Biochemist: The target is the archaeal hydrogenase maturation factor HypA: MHEWALAKGVISTALEVAEEKGATGIEKINIKIGSLQDVERDIFEYALGEISSGTLAEGSEMNIETVTAELECRVCGEEWEFDESKEELDEEETESIHFIPDLAHSYIRCPNCSSPDFKIEKGRGVWLDSVELRSDDSGS

The starting nanobody, numbered sequentially along its chain, is: DVQLVESGGGLVQPGGSLRLSCAASESDVIFPEVAWYRQGPGEQRELVAVIYFDGSTEYADSVKGRFTISRDNAKNMVYLLMSNLRPEDTAVYYCNRLYGGPWGQGTQVTVSS

Structural biologist: All structures and binding effects here are computed, not measured, and may be mistaken.

Biochemist: What happens with valine in place of the binder's Phe31 and threonine in place of its Phe53?

Structural biologist: Predicted affinity falls sharply. Phe31, in CDR1, rests against target Ser130, while Phe53, in CDR2, lies on the target's helix at Glu16 and Val17. Smaller side chains probably cover these surfaces poorly, but the mutant has no reliable placement to inspect.

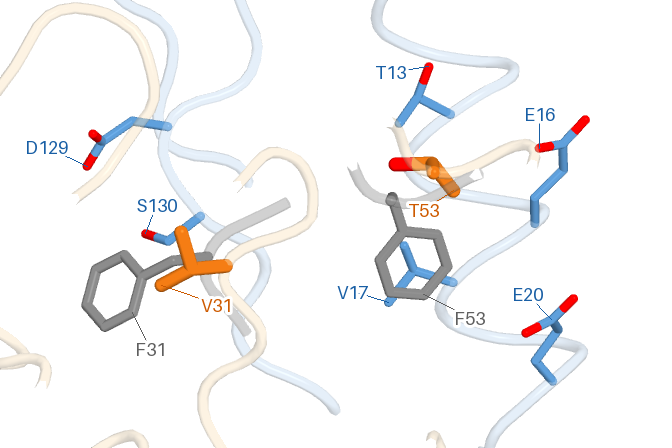
Valine in place of Phe31 and threonine in place of Phe53 near target Glu16, Val17 and Ser130, with old side chains gray, new ones orange and target residues blue. These views use one predicted model apiece and draw its polar contacts as dashes; the text follows the consensus of the predictions, so the two can differ.

Biochemist: And phenylalanine in place of Asp28, with tyrosine in place of Ile30?

Structural biologist: That mutant underperforms in silico. Both positions keep their backbone hydrogen bonds to the target's strand. But Ile30 touches target Val17, Lys21 and Leu133, whereas tyrosine retains only Val17, and binder Ala74 loses its bond to Lys21. The ring may fit poorly between helix and strand.

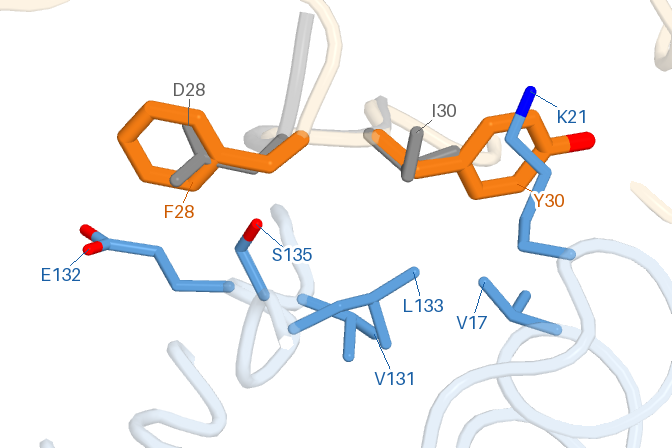
Phenylalanine in place of Asp28 and tyrosine in place of Ile30, near target Val17, Lys21 and Leu133.

Biochemist: What about tryptophan in place of Phe31 and isoleucine in place of Phe53?

Structural biologist: It is predicted to bind far more weakly. No dependable arrangement replaces the packing on target Ser130, Glu16 and Val17. Both new residues are hydrophobic, so shape seems to matter too.

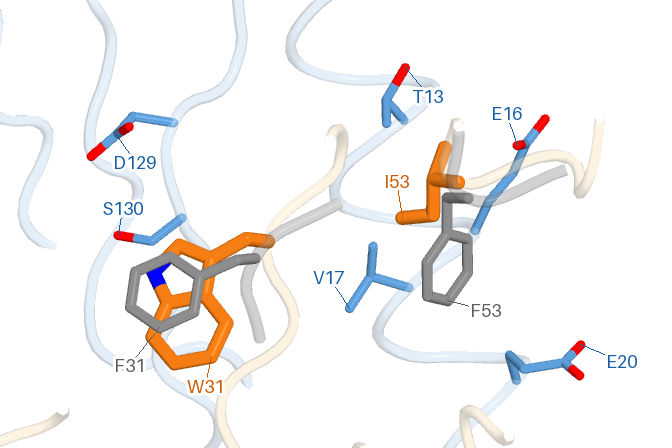
Tryptophan in place of Phe31 and isoleucine in place of Phe53, overlaid on the earlier pose near target Val17 and Ser130.

Biochemist: Tyrosine in place of Phe53, and aspartate in place of Arg97?

Structural biologist: The mutant is far inferior by the score. Arg97, in CDR3, forms a salt bridge with target Asp129, which aspartate would probably repel. The new contacts are uncertain, and the added hydroxyl at 53 could also contribute.

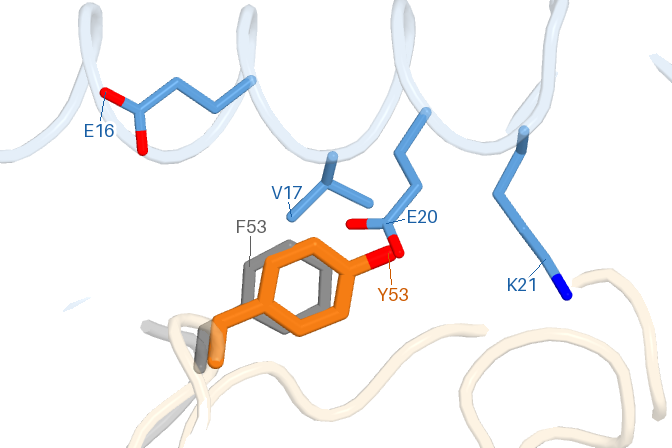
Tyrosine in place of Phe53, near target Glu16, Val17 and Glu20.

Biochemist: How does phenylalanine in place of Asp28 fare with glutamate in place of Phe31?

Structural biologist: It underperforms badly in silico, with no convincing docking. Glutamate replaces the ring on target Ser130 with a negative charge, plausibly unwelcome on a strand bearing Asp129 and Glu132.

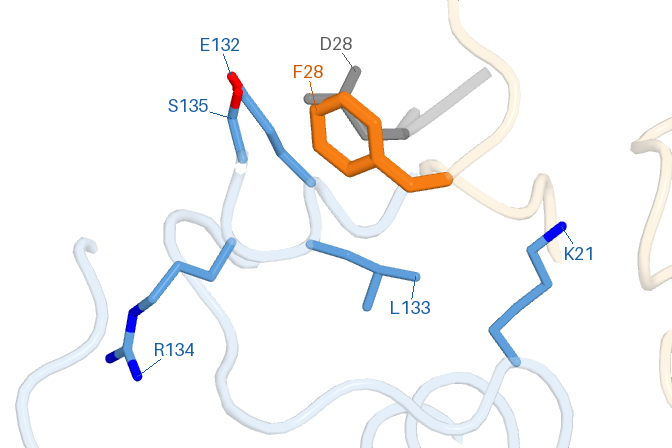
Phenylalanine in place of Asp28, overlaid on the earlier pose near target Glu132 and Leu133.

Biochemist: Leucine in place of Phe53, plus aspartate in place of Tyr99?

Structural biologist: Predicted affinity falls steeply. Tyr99, in CDR3, lies against target Lys122 and Trp127, broad surfaces that a short acid probably cannot cover. Two contacting rings go at once, and the binder's position becomes uncertain.

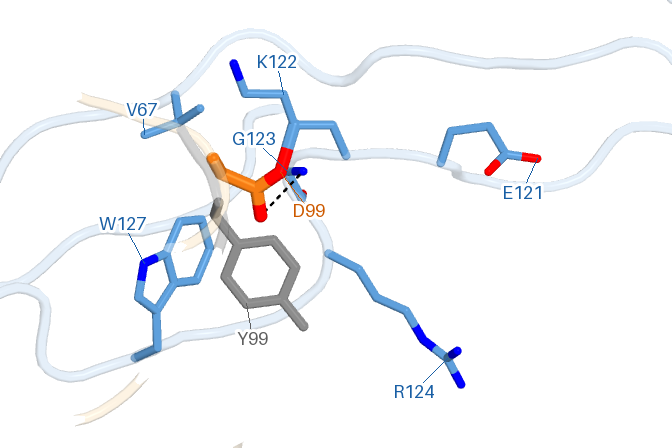
Aspartate in place of Tyr99, near target Lys122 and Trp127.

Biochemist: What of arginine in place of Ser27 and tyrosine in place of Arg97?

Structural biologist: By the score, this is much inferior. Ser27 only grazes target Lys21, though arginine there might repel it, and tyrosine cannot keep the salt bridge to target Asp129. No trustworthy complex emerges to distinguish these explanations.

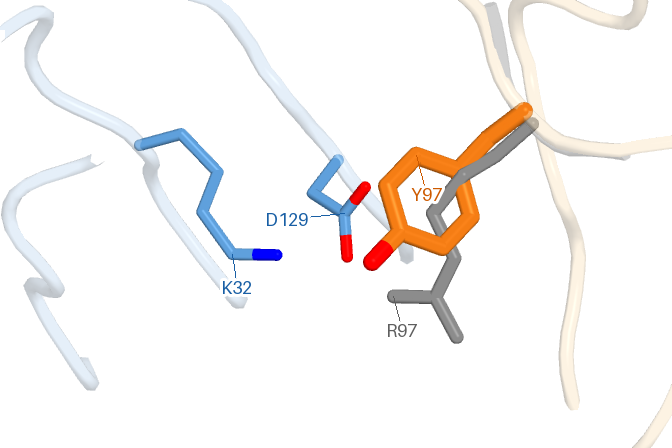
Tyrosine in place of Arg97, overlaid on the earlier pose near target Lys32 and Asp129.

Biochemist: And leucine in place of both Val29 and Phe53?

Structural biologist: Much weaker binding is predicted, so the starting design remains the running best. Val29 sits against target Glu132, and its branched shape may favor the extended backbone that pairs with that strand. Leucine also lacks the flat face Phe53 offers the helix. The new contacts are unresolved.

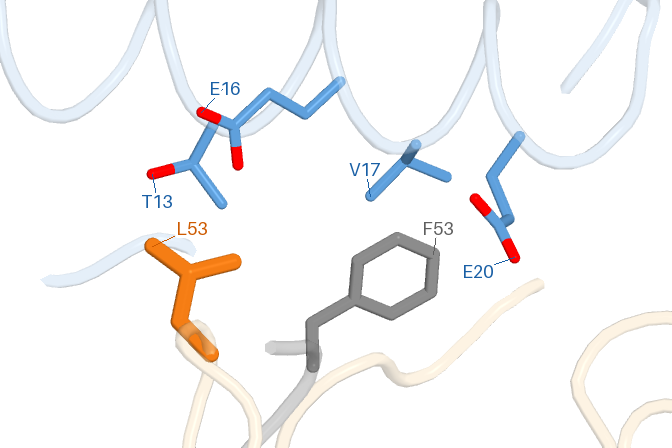
Leucine in place of Phe53, overlaid on the earlier pose near target Glu16 and Val17.

Biochemist: What about glutamine in place of Glu33 and arginine in place of Tyr99?

Structural biologist: Predicted affinity rises, and both changes enter the running best. Glu33 has no steady contact, while glutamine brushes target Trp127 and Leu128. Arginine keeps the packing on target Trp127 but loses Lys122. These contacts hardly explain the gain; a less negative binder may suit this acidic target.

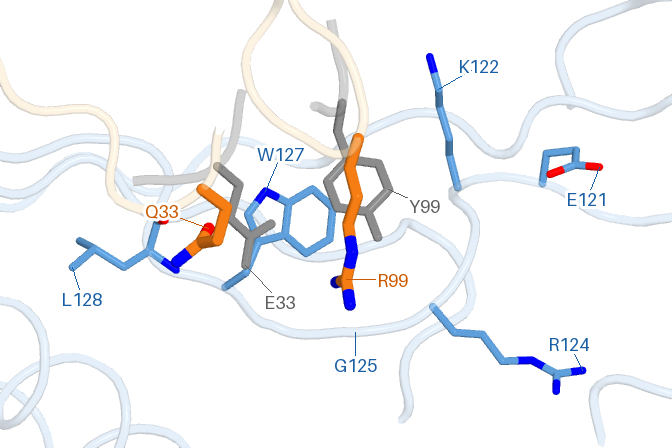
Glutamine in place of Glu33 and arginine in place of Tyr99, near target Lys122, Trp127 and Leu128.

Biochemist: Phenylalanine in place of Val29, with tyrosine in place of Arg97?

Structural biologist: This greatly underperforms the new running best in silico. The charge that pairs with target Asp129 is again removed, and a ring may crowd target Glu132, though the mutant cannot be placed reliably.

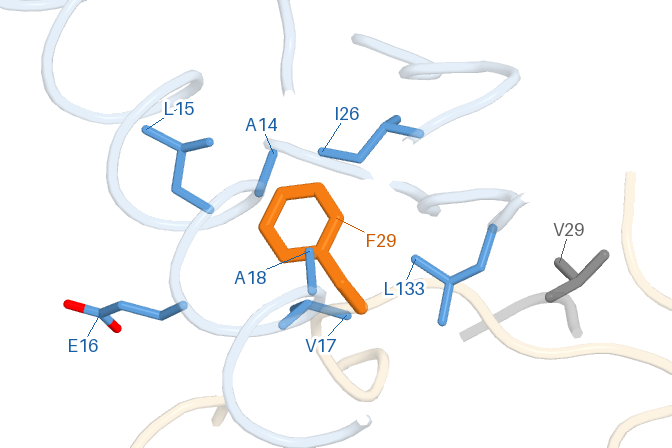
Phenylalanine in place of Val29, overlaid on the earlier pose with target Val17, Ala18 and Leu133.

Biochemist: And tyrosine in place of Val29, with methionine in place of Phe53?

Structural biologist: There is a large fall in predicted affinity. In the running best, Val29 meets target Glu132 and Phe53 meets target Val17 and Glu20. Extra bulk at one and flexibility at the other could spoil the fit; no clear binding mode remains.

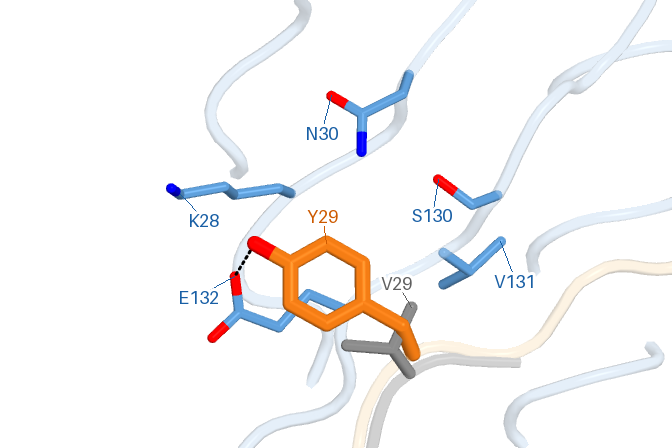
Tyrosine in place of Val29, near target Ser130, Val131 and Glu132.

Biochemist: Leucine in place of Phe53, and alanine in place of Arg99?

Structural biologist: That is far inferior by the score, with no settled orientation. Alanine is probably too short to cover target Trp127 as arginine does, and the target's helix again loses its aromatic partner.

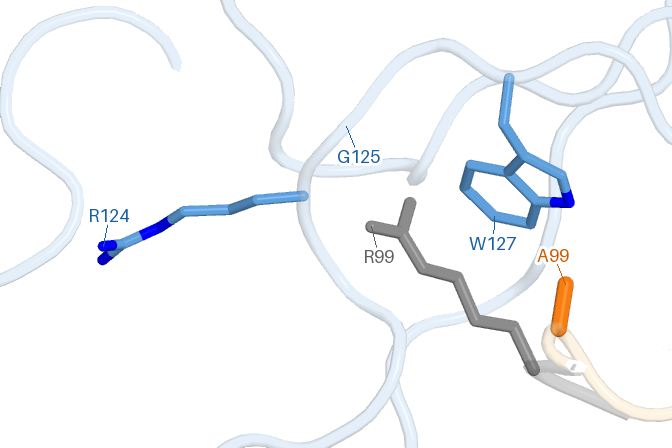
Alanine in place of Arg99, overlaid on the earlier pose near target Trp127.

Biochemist: How about asparagine in place of Phe31 and tyrosine in place of Arg99?

Structural biologist: The mutant is predicted to bind much more weakly. Its contacts are uncertain, but tyrosine at 99 already lies on target Trp127 in the starting design, so suspicion falls on trading the ring against target Ser130 for a small polar group.

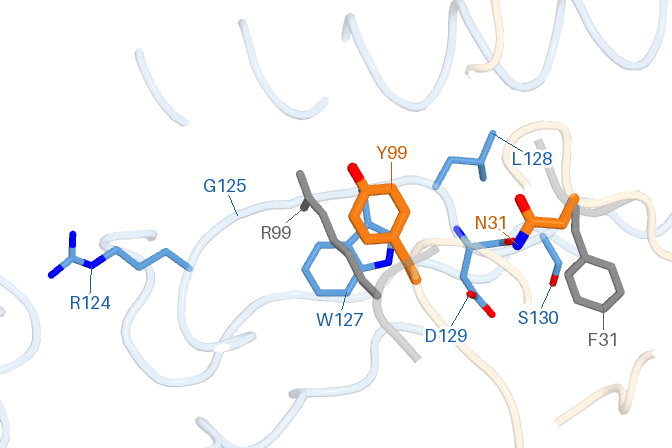
Asparagine in place of Phe31 and tyrosine in place of Arg99, overlaid on the earlier pose near target Trp127 and Ser130.

Biochemist: And threonine in place of Asp28, with tyrosine in place of Arg99?

Structural biologist: This one outperforms in silico and becomes the running best. Threonine keeps the backbone bond to target Leu133. Tyrosine retains target Trp127, adds packing on Lys122 and hydrogen bonds to the backbone of Glu121, although binder Arg97 loses its packing on target Asp129. Either change could supply the gain, and the result further implicates Asn31 in the previous mutant.

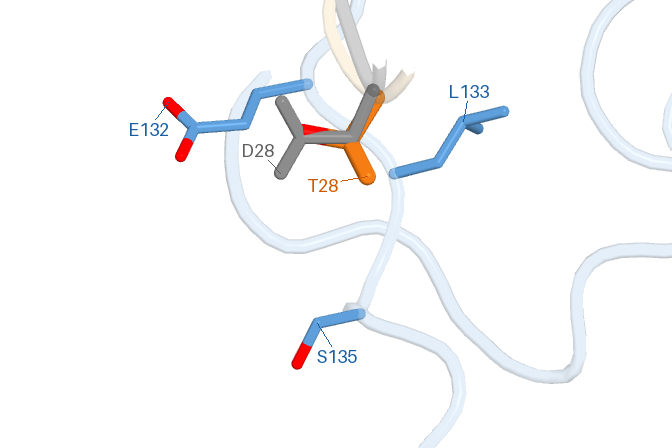
Threonine in place of Asp28, near target Glu132, Leu133 and Ser135.

Biochemist: Asparagine in place of Val29, plus aspartate in place of Phe31?

Structural biologist: Predicted affinity falls a long way, and no credible complex appears. The side chains lying on target Glu132 and Ser130 both turn polar, probably sacrificing packing while bringing negative charge to an acidic strand.

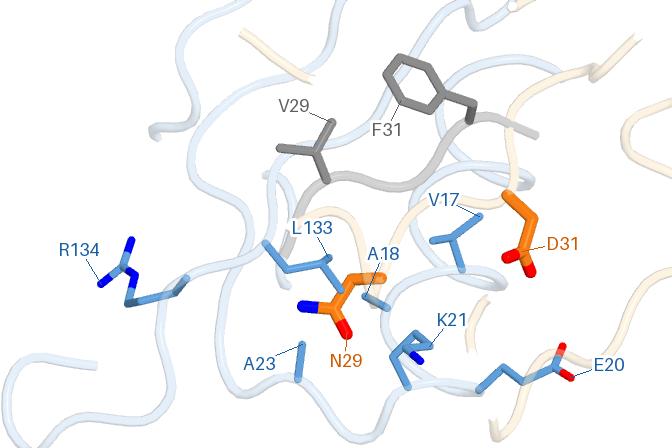
Asparagine in place of Val29 and aspartate in place of Phe31, overlaid on the earlier pose with target Val17, Lys21 and Leu133.

Biochemist: What about leucine in place of Pro32 and tyrosine in place of Leu98?

Structural biologist: The mutant is predicted to bind more tightly, and both changes carry forward. Proline touches only target Leu128; leucine also reaches Val17, Asp129 and Ser130, and bonds backbone to backbone with Asp129. Proline lacks an amide hydrogen, so replacing it plausibly extends the strand pairing.

Leu98 merely skims target Trp127 and Asp129, whereas tyrosine leans on target Lys122 and bonds to it through its own backbone. Binder Tyr99 gains packing on target Lys32 and hydrogen bonds to Lys32 and Trp127, while binder Asn73 loses contact with target Glu20. Neither change can be credited alone.

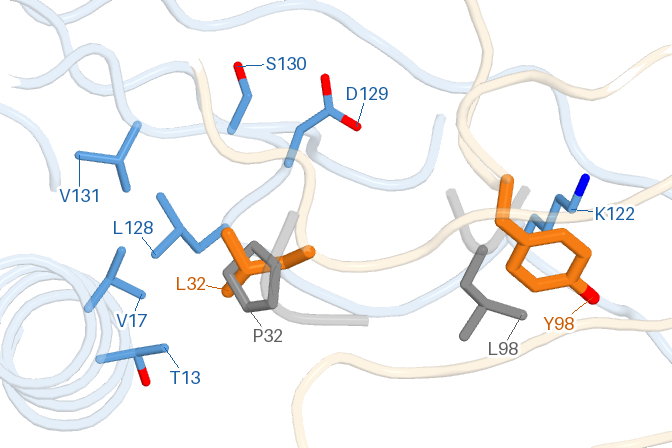
Leucine in place of Pro32 and tyrosine in place of Leu98, near target Val17, Lys122, Leu128 and Asp129.

Biochemist: Asparagine in place of Thr28, and tryptophan in place of Tyr98?

Structural biologist: They are about level by the score, so neither is kept. Both preserve the old contacts, with asparagine adding a bond to target Leu133 and tryptophan reaching target Trp127. Other contacts form too, but losses may offset them, including binder Phe53 on target Val17 and binder Asn73's bond to target Lys21.

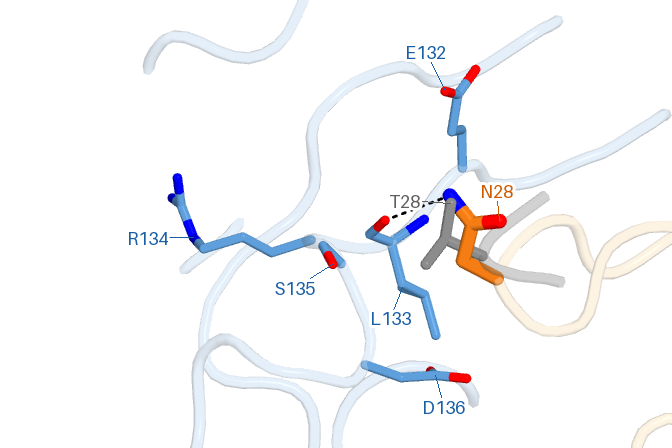
Asparagine in place of Thr28, near target Glu132, Leu133 and Arg134.

Biochemist: And proline in place of Val29, with arginine in place of Tyr99?

Structural biologist: It underperforms heavily in silico. Proline still touches target Glu132, but binder Thr28 loses its backbone bond to target Leu133, suggesting a distorted strand. Tyr99 contacts target Lys32, Val67, Lys122 and Trp127; arginine keeps only Lys122, and binder Tyr98 and Gly100 lose their bonds to those lysines. Arg99 appears in an earlier improvement, so either proline is the main liability or the remodelled CDR3 now depends more on tyrosine.

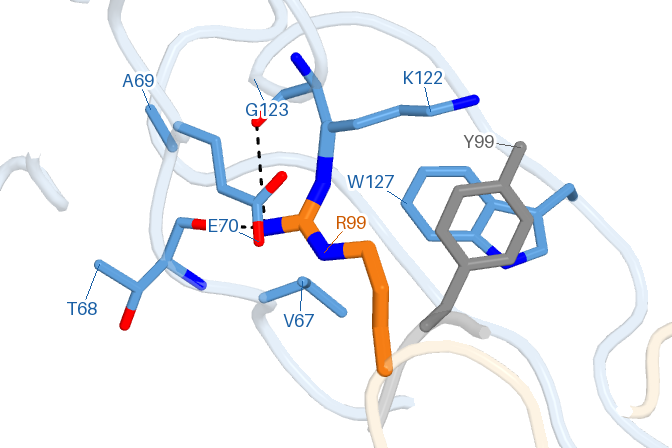
Arginine in place of Tyr99, near target Val67, Lys122 and Trp127.

Biochemist: Which design is best overall?

Structural biologist: The one with threonine in place of Asp28, leucine in place of Pro32, glutamine in place of Glu33 and tyrosine in place of Leu98. It is far superior to the start by the score, with a confidently predicted interface: DVQLVESGGGLVQPGGSLRLSCAASESTVIFLQVAWYRQGPGEQRELVAVIYFDGSTEYADSVKGRFTISRDNAKNMVYLLMSNLRPEDTAVYYCNRYYGGPWGQGTQVTVSS

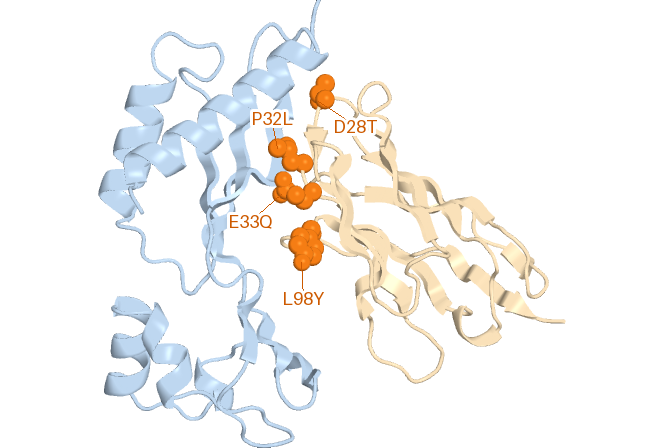
The whole final complex, with the target pale blue, the binder pale orange and side chains that differ from the start as orange spheres.

Biochemist: So what does this target want from a binder?

Structural biologist: The predictions favor a CDR1 whose backbone at 28, 30 and 32 pairs with target Leu133, Val131 and Asp129. Position 28 accepts neutral, polar threonine or asparagine, while aliphatic Ile30 and Leu32 reach target Val17. Val29 and Phe31 cover the strand, and neutral Gln33 bonds to the backbone of target Leu128. Beyond CDR1, they favor Phe53 against the helix, positive Arg97 opposite target Asp129, and aromatics at 98 and 99 around target Lys122 and Trp127.

They argue against replacing Val29, Phe31, Phe53 or Arg97, putting tyrosine at 30, shortening 99 or adding acids at the interface. Because the changes come in pairs, each single-position preference remains an inference.